# Design review: an antibody Fv against phosphoribosyl-ATP pyrophosphatase

The target is phosphoribosyl-ATP pyrophosphatase from *Variovorax paradoxus*.

Target sequence: MTATVNTSDALARLAAVIESRLPARGGDPDKSYVARLLHKGPDAFLKKIGEEATEVVMAAKDADHGGDRTKIVNEVADLWFHTMVALAHYGFSPGEVIAELERREGTSGIEEKALRKAQAREASND

Starting Fv, with VH and VL each numbered sequentially: VH: QVQLVQSGAEVKKPGASVKVSCKASGYTFTYYSIHWVRQAPGQGLEWMGYISDRFGELKYNEKFKGKATMTSDTSASTAYMELSSLRSDDTAVYYCARGYFVYYALDYWGQGTTVTVSS VL: DIVMTQSPSTLSASVGDRVTITCKASQSIHFLLAWYQQKPGKAPKLLISDASRLQSGVPSRFSGSGSGTEFTLTISSLQPDDFATYFCQQALETPLTFGQGTKLEIK

All structures and binding effects described here are computed, not measured.

## Step 1: VH E57W

VH E57W comes out behind the starting design, the initial reference, in the prediction. VH Glu57 rests against target Tyr33 and forms a salt bridge with target Arg36. Tryptophan touches both, along with target Ser32, but cannot pair with the charge. The added surface apparently does not repay the lost salt bridge, and glutamate stays.

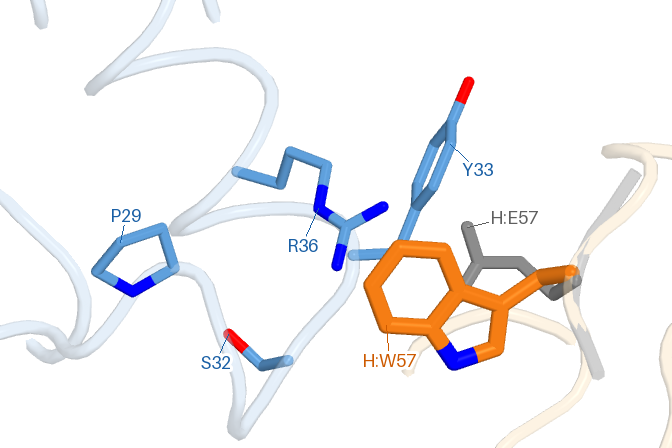
VH E57W with target Pro29, Ser32, Tyr33 and Arg36, showing the old side chain in gray, the new one in orange and target residues in blue. These views use one predicted model apiece and draw its polar contacts as dashes; the discussion ignores those that don't recur across predictions.

## Step 2: VH R54Y

VH R54Y is predicted to be neutral and is not kept. VH Arg54 forms salt bridges with an acidic cluster on the target: Glu52, Glu75 and Asp78. Tyrosine instead lies against Asp78 and hydrogen-bonds to it, which may offset the missing charge.

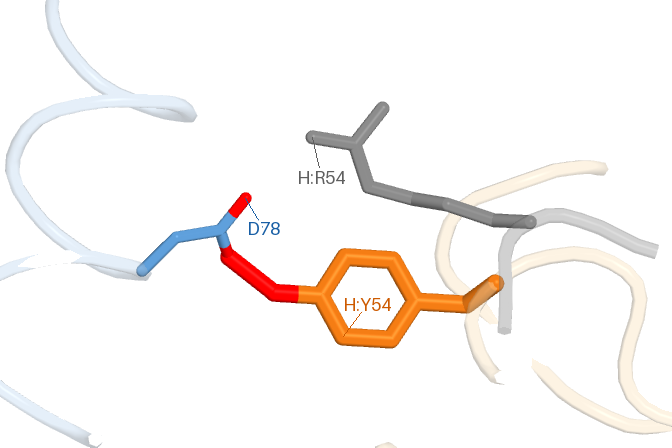
VH R54Y beside target Asp78, with the old binder superimposed on the new pose.

## Step 3: VH F101W

Predicted binding is about the same with VH F101W, so the reference stands. Tryptophan meets target Tyr33 and Phe81 just as phenylalanine does, suggesting that this aromatic patch has room for a larger ring but no need of one.

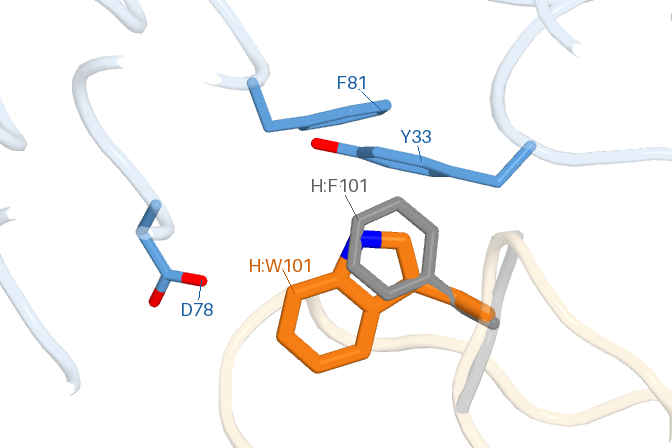
VH F101W with target Tyr33, Asp78 and Phe81.

## Step 4: VH F55N + F101S

VH F55N + F101S comes out level in the prediction and is set aside. Both smaller, polar side chains still reach target Tyr33, although VH position 101 loses target Phe81. A new hydrogen bond from VH Tyr104 to the backbone of target Tyr33 may compensate.

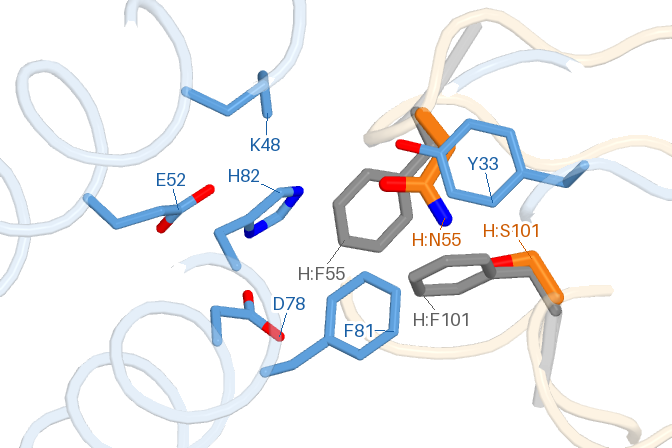
VH F55N + F101S with target Tyr33, Lys48, Glu52, Asp78, Phe81 and His82.

## Step 5: VL R53W

By the model, VL R53W leaves the Fv about as likely to bind, and it is not adopted. VL Arg53 sits against target Arg13, bringing like charges together. Tryptophan keeps the contact without the charge, so that repulsion seems to cost little.

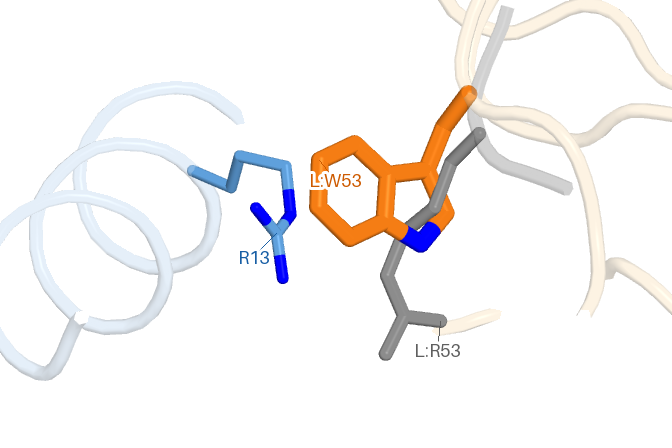
VL R53W beside target Arg13.

## Step 6: VH Y103E

VH Y103E has a neutral predicted effect, and tyrosine stays. Its ring covers Leu14 and Val17 on a target helix, whereas glutamate finds no lasting partner. VL Leu32 picks up contact with target Val17, perhaps keeping this hydrophobic surface partly covered.

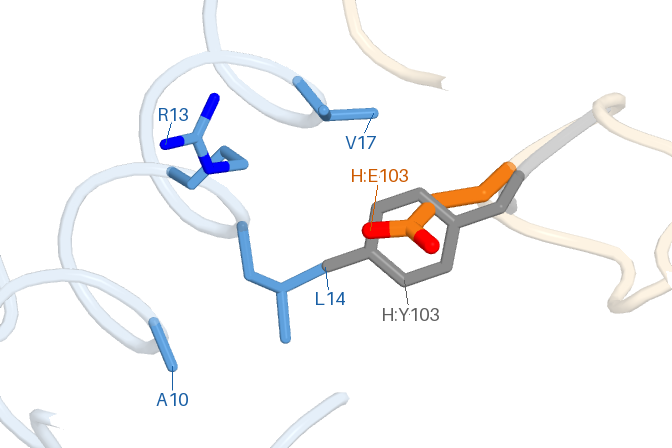
VH Y103E with target Ala10, Arg13, Leu14 and Val17.

## Step 7: VH R54K

The prediction places VH R54K level with the reference, which is retained. Lysine preserves the salt bridges to the target's acidic cluster and extends them to Glu55. Meanwhile, VH Val102 loses its contact with target Val17 and its backbone hydrogen bond to target Arg21, so gains and losses may cancel.

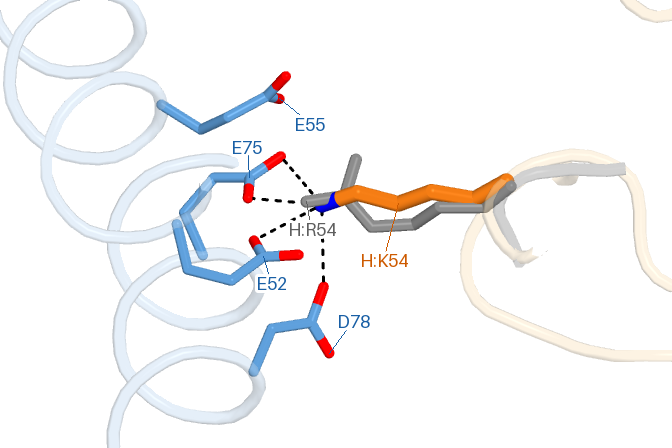
VH R54K among target Glu52, Glu55, Glu75 and Asp78.

## Step 8: VH Y104Q

VH Y104Q is predicted to impair binding and is dropped. Tyrosine lies against target Ser32, while glutamine only grazes target Arg21. The backbones of VH Val102 and VL Ala91 both lose their hydrogen bonds to that arginine, suggesting that the ring helps hold the neighboring loops in place.

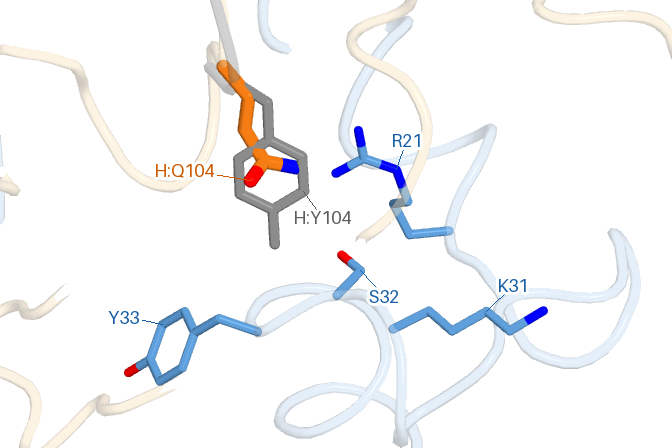
VH Y104Q with target Arg21, Lys31, Ser32 and Tyr33.

## Step 9: VL A91G

VL A91G makes little difference to predicted binding, and alanine is retained. With the more flexible glycine, the backbone hydrogen bonds from VL positions 91 and 92 to target Arg21 disappear. The contacts do not explain why this is tolerated.

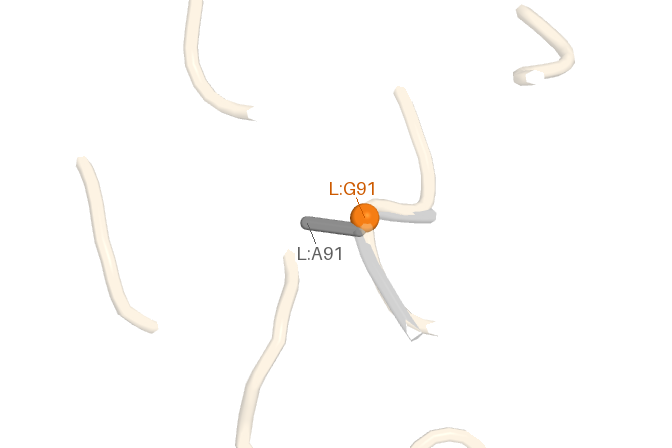
VL A91G, with no target residue near enough to be drawn.

## Step 10: VH V102F

VH V102F comes out neither ahead nor behind in the prediction and is not kept. Valine touches target Val17, Val34 and Phe81, and phenylalanine exchanges Val17 for Leu14. Neighboring VH Tyr103 loses target Leu14 and Val17, so the added bulk appears merely to redistribute hydrophobic contact.

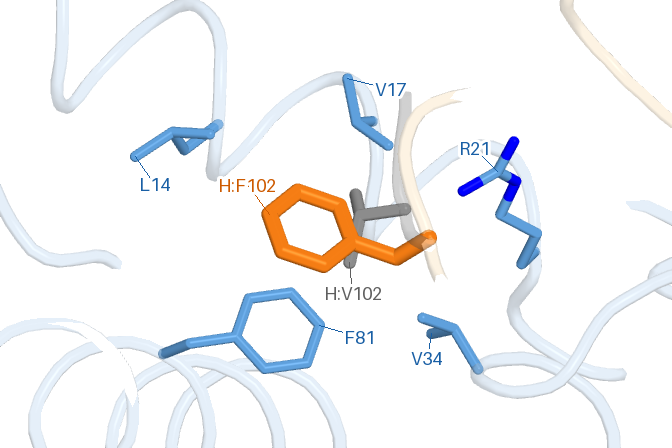
VH V102F with target Leu14, Val17, Arg21, Val34 and Phe81.

## Step 11: VH R54N + F101V

Together, VH R54N + F101V are predicted to be neutral, leaving the reference unchanged. Asparagine replaces the salt bridges with a hydrogen bond to target Asp78, and valine keeps target Tyr33 but loses Phe81. As in step 2, a hydrogen bond to Asp78 may be enough at VH position 54.

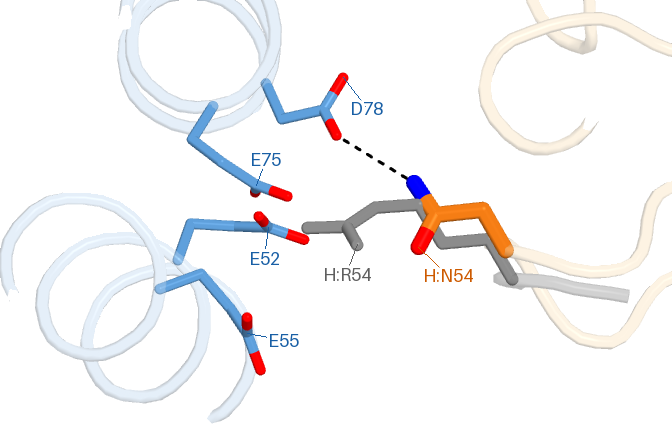
VH R54N with target Glu52, Glu55, Glu75 and Asp78.

## Step 12: VL F31W

With VL F31W the Fv is less likely to bind, by the model, so phenylalanine stays. It sits against Ala16 and Val17 on a target helix. Tryptophan keeps Ala16 but trades Val17 for target Thr4. The larger ring may fit this surface less well, despite contacts gained elsewhere.

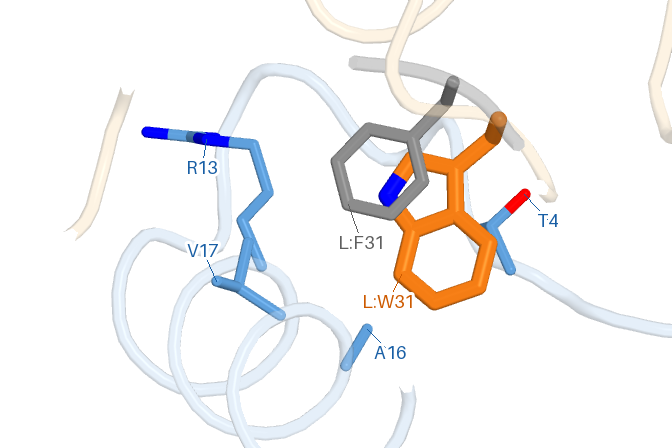
VL F31W with target Thr4, Arg13, Ala16 and Val17.

## Step 13: VL L92F

VL L92F is predicted to improve binding and becomes the reference. Leucine contributes only a backbone hydrogen bond to target Arg21. Phenylalanine keeps that bond and settles against target Ser20, Arg21 and Gly26, where a helix gives way to a loop. VL His30 also gains hydrogen bonds to the target backbone at Ser20 and Arg25. The flat ring probably covers surface that leucine leaves unused.

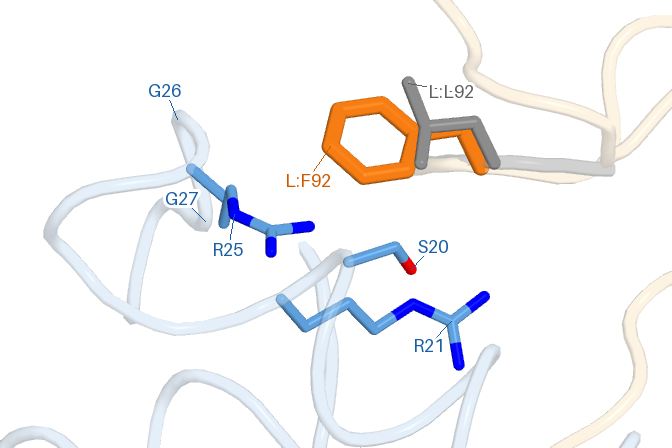
VL L92F with target Ser20, Arg21, Arg25, Gly26 and Gly27.

## Step 14: VH R54K + Y104F

VH R54K + Y104F comes out slightly ahead in the prediction, and both substitutions are carried forward. Lysine pairs with the same target carboxylates as arginine, and phenylalanine meets target Ser32 as tyrosine does. VH Phe55 gains contact with target Asp78, but the small advantage cannot be assigned to either substitution.

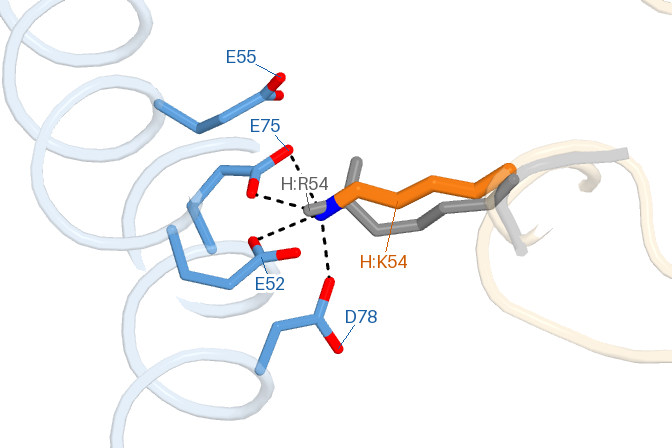
VH R54K with target Glu52, Glu55, Glu75 and Asp78.

## Step 15: VH F104Y

The reversal VH F104Y is predicted to be neutral, so phenylalanine remains. Either ring rests on target Ser32. Taken with step 8, this suggests that the aromatic ring matters and the hydroxyl is optional.

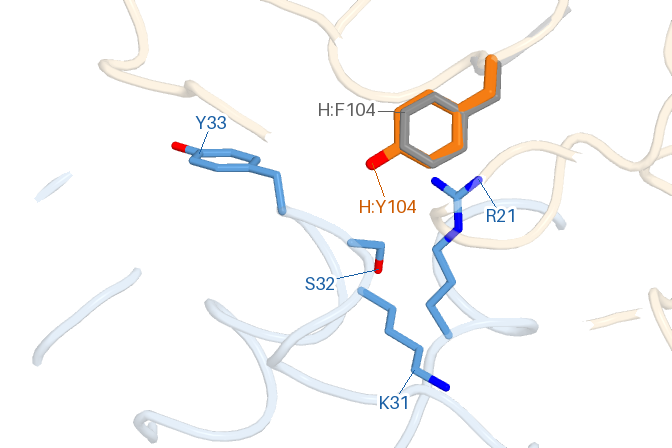
VH F104Y with target Arg21, Lys31, Ser32 and Tyr33.

## Step 16: VH K59Q + Y103I

Predicted binding holds steady with VH K59Q + Y103I, and neither is adopted. Glutamine removes a positive charge near target Arg36 but makes only glancing contact. Isoleucine keeps target Val17 and gives up Leu14. The effects may be small individually, or they may cancel.

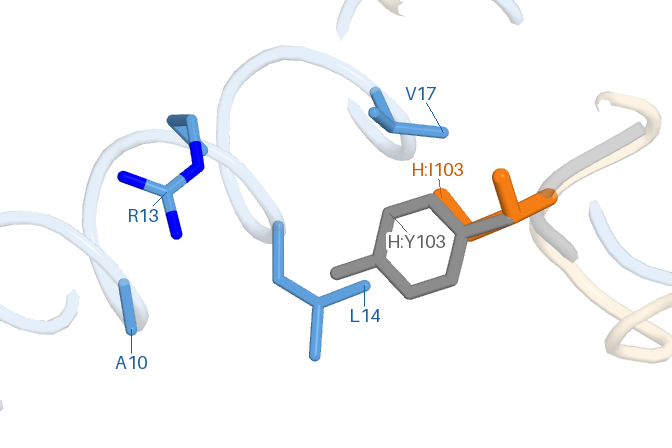
VH Y103I with target Ala10, Arg13, Leu14 and Val17.

## Step 17: VH F101I

VH F101I is predicted to be beneficial and joins the reference. Isoleucine keeps the contacts with target Tyr33 and Phe81. On either side, VH Tyr100 gains a hydrogen bond to target Asp78, and VH Val102 reaches target Leu14 and Val17. A compact, branched side chain may let the loop seat better while still spanning the aromatic patch. Serine and valine, tried in paired substitutions on an earlier reference, fall short of Phe81.

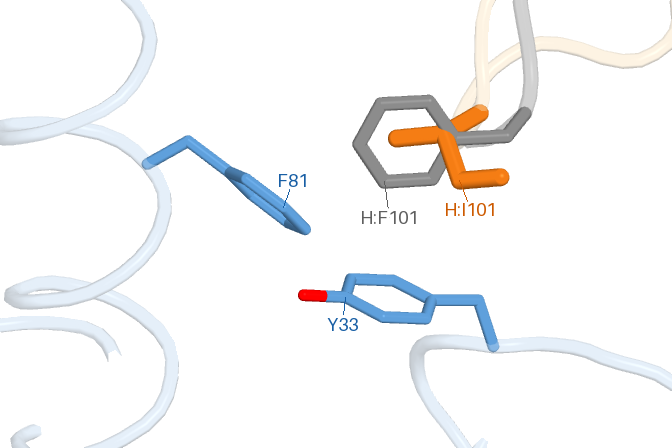
VH F101I with target Tyr33 and Phe81.

## Step 18: VH Y31T

VH Y31T is predicted to be deleterious and is not kept. Tyrosine lies along target Asn74 and Glu75 and hydrogen-bonds to the latter, while threonine scarcely reaches Asn74. The bond from VH Tyr100 to target Asp78 also goes, as does some hydrophobic contact by VH Ile101 and Val102. The long, hydroxyl-bearing ring may therefore steady the wider interface.

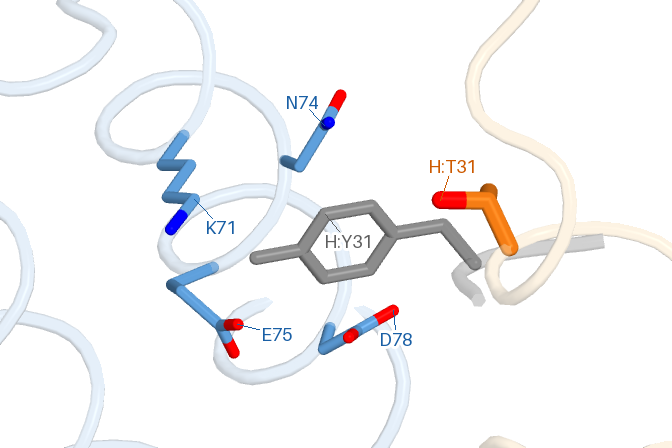
VH Y31T with target Lys71, Asn74, Glu75 and Asp78.

## Step 19: VL L32T

VL L32T ties with the reference in the prediction, and leucine stays. Threonine gives up target Val17 and only brushes Ser20. Other Fv side chains also cover Val17, which may make this contact dispensable.

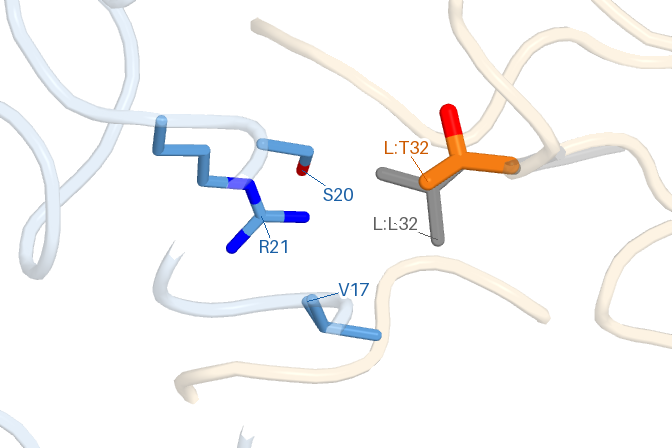
VL L32T with target Val17, Ser20 and Arg21.

## The resulting design and what the target favors

The best design carries VH R54K + F101I + Y104F and VL L92F. It comes out far ahead of the start in the prediction, and its interface is modelled with confidence.

Final Fv: VH: QVQLVQSGAEVKKPGASVKVSCKASGYTFTYYSIHWVRQAPGQGLEWMGYISDKFGELKYNEKFKGKATMTSDTSASTAYMELSSLRSDDTAVYYCARGYIVYFALDYWGQGTTVTVSS VL: DIVMTQSPSTLSASVGDRVTITCKASQSIHFLLAWYQQKPGKAPKLLISDASRLQSGVPSRFSGSGSGTEFTLTISSLQPDDFATYFCQQAFETPLTFGQGTKLEIK

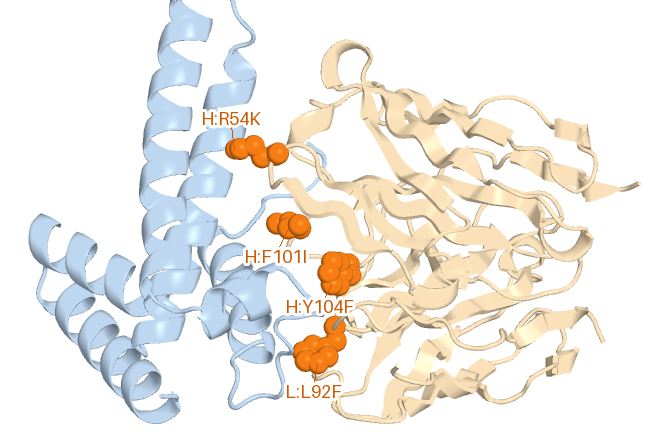
The final complex, with the target in pale blue, the Fv in pale orange and side chains that differ from the start as orange spheres.

The predictions favor hydrophobic side chains matched in shape to their sites: isoleucine at VH 101 against target Tyr33 and Phe81, phenylalanine at VL 92 over target Ser20 and Arg21, and phenylalanine at VL 31 on target Ala16 and Val17. They also favor an aromatic ring at VH 104, beside target Ser32.

Among polar contacts, they favor keeping VH Tyr31 at target Asn74 and Glu75, and VH Glu57 opposite target Arg36. Lysine or arginine at VH 54 complements the target's acidic cluster, although an uncharged hydrogen-bond donor is tolerated. VH 103, VL 32 and VL 53 accept the alternatives tried with little predicted change.

By the model, the changes to avoid are tryptophan at VH 57 or VL 31, and smaller polar side chains in place of the rings at VH 31 and VH 104.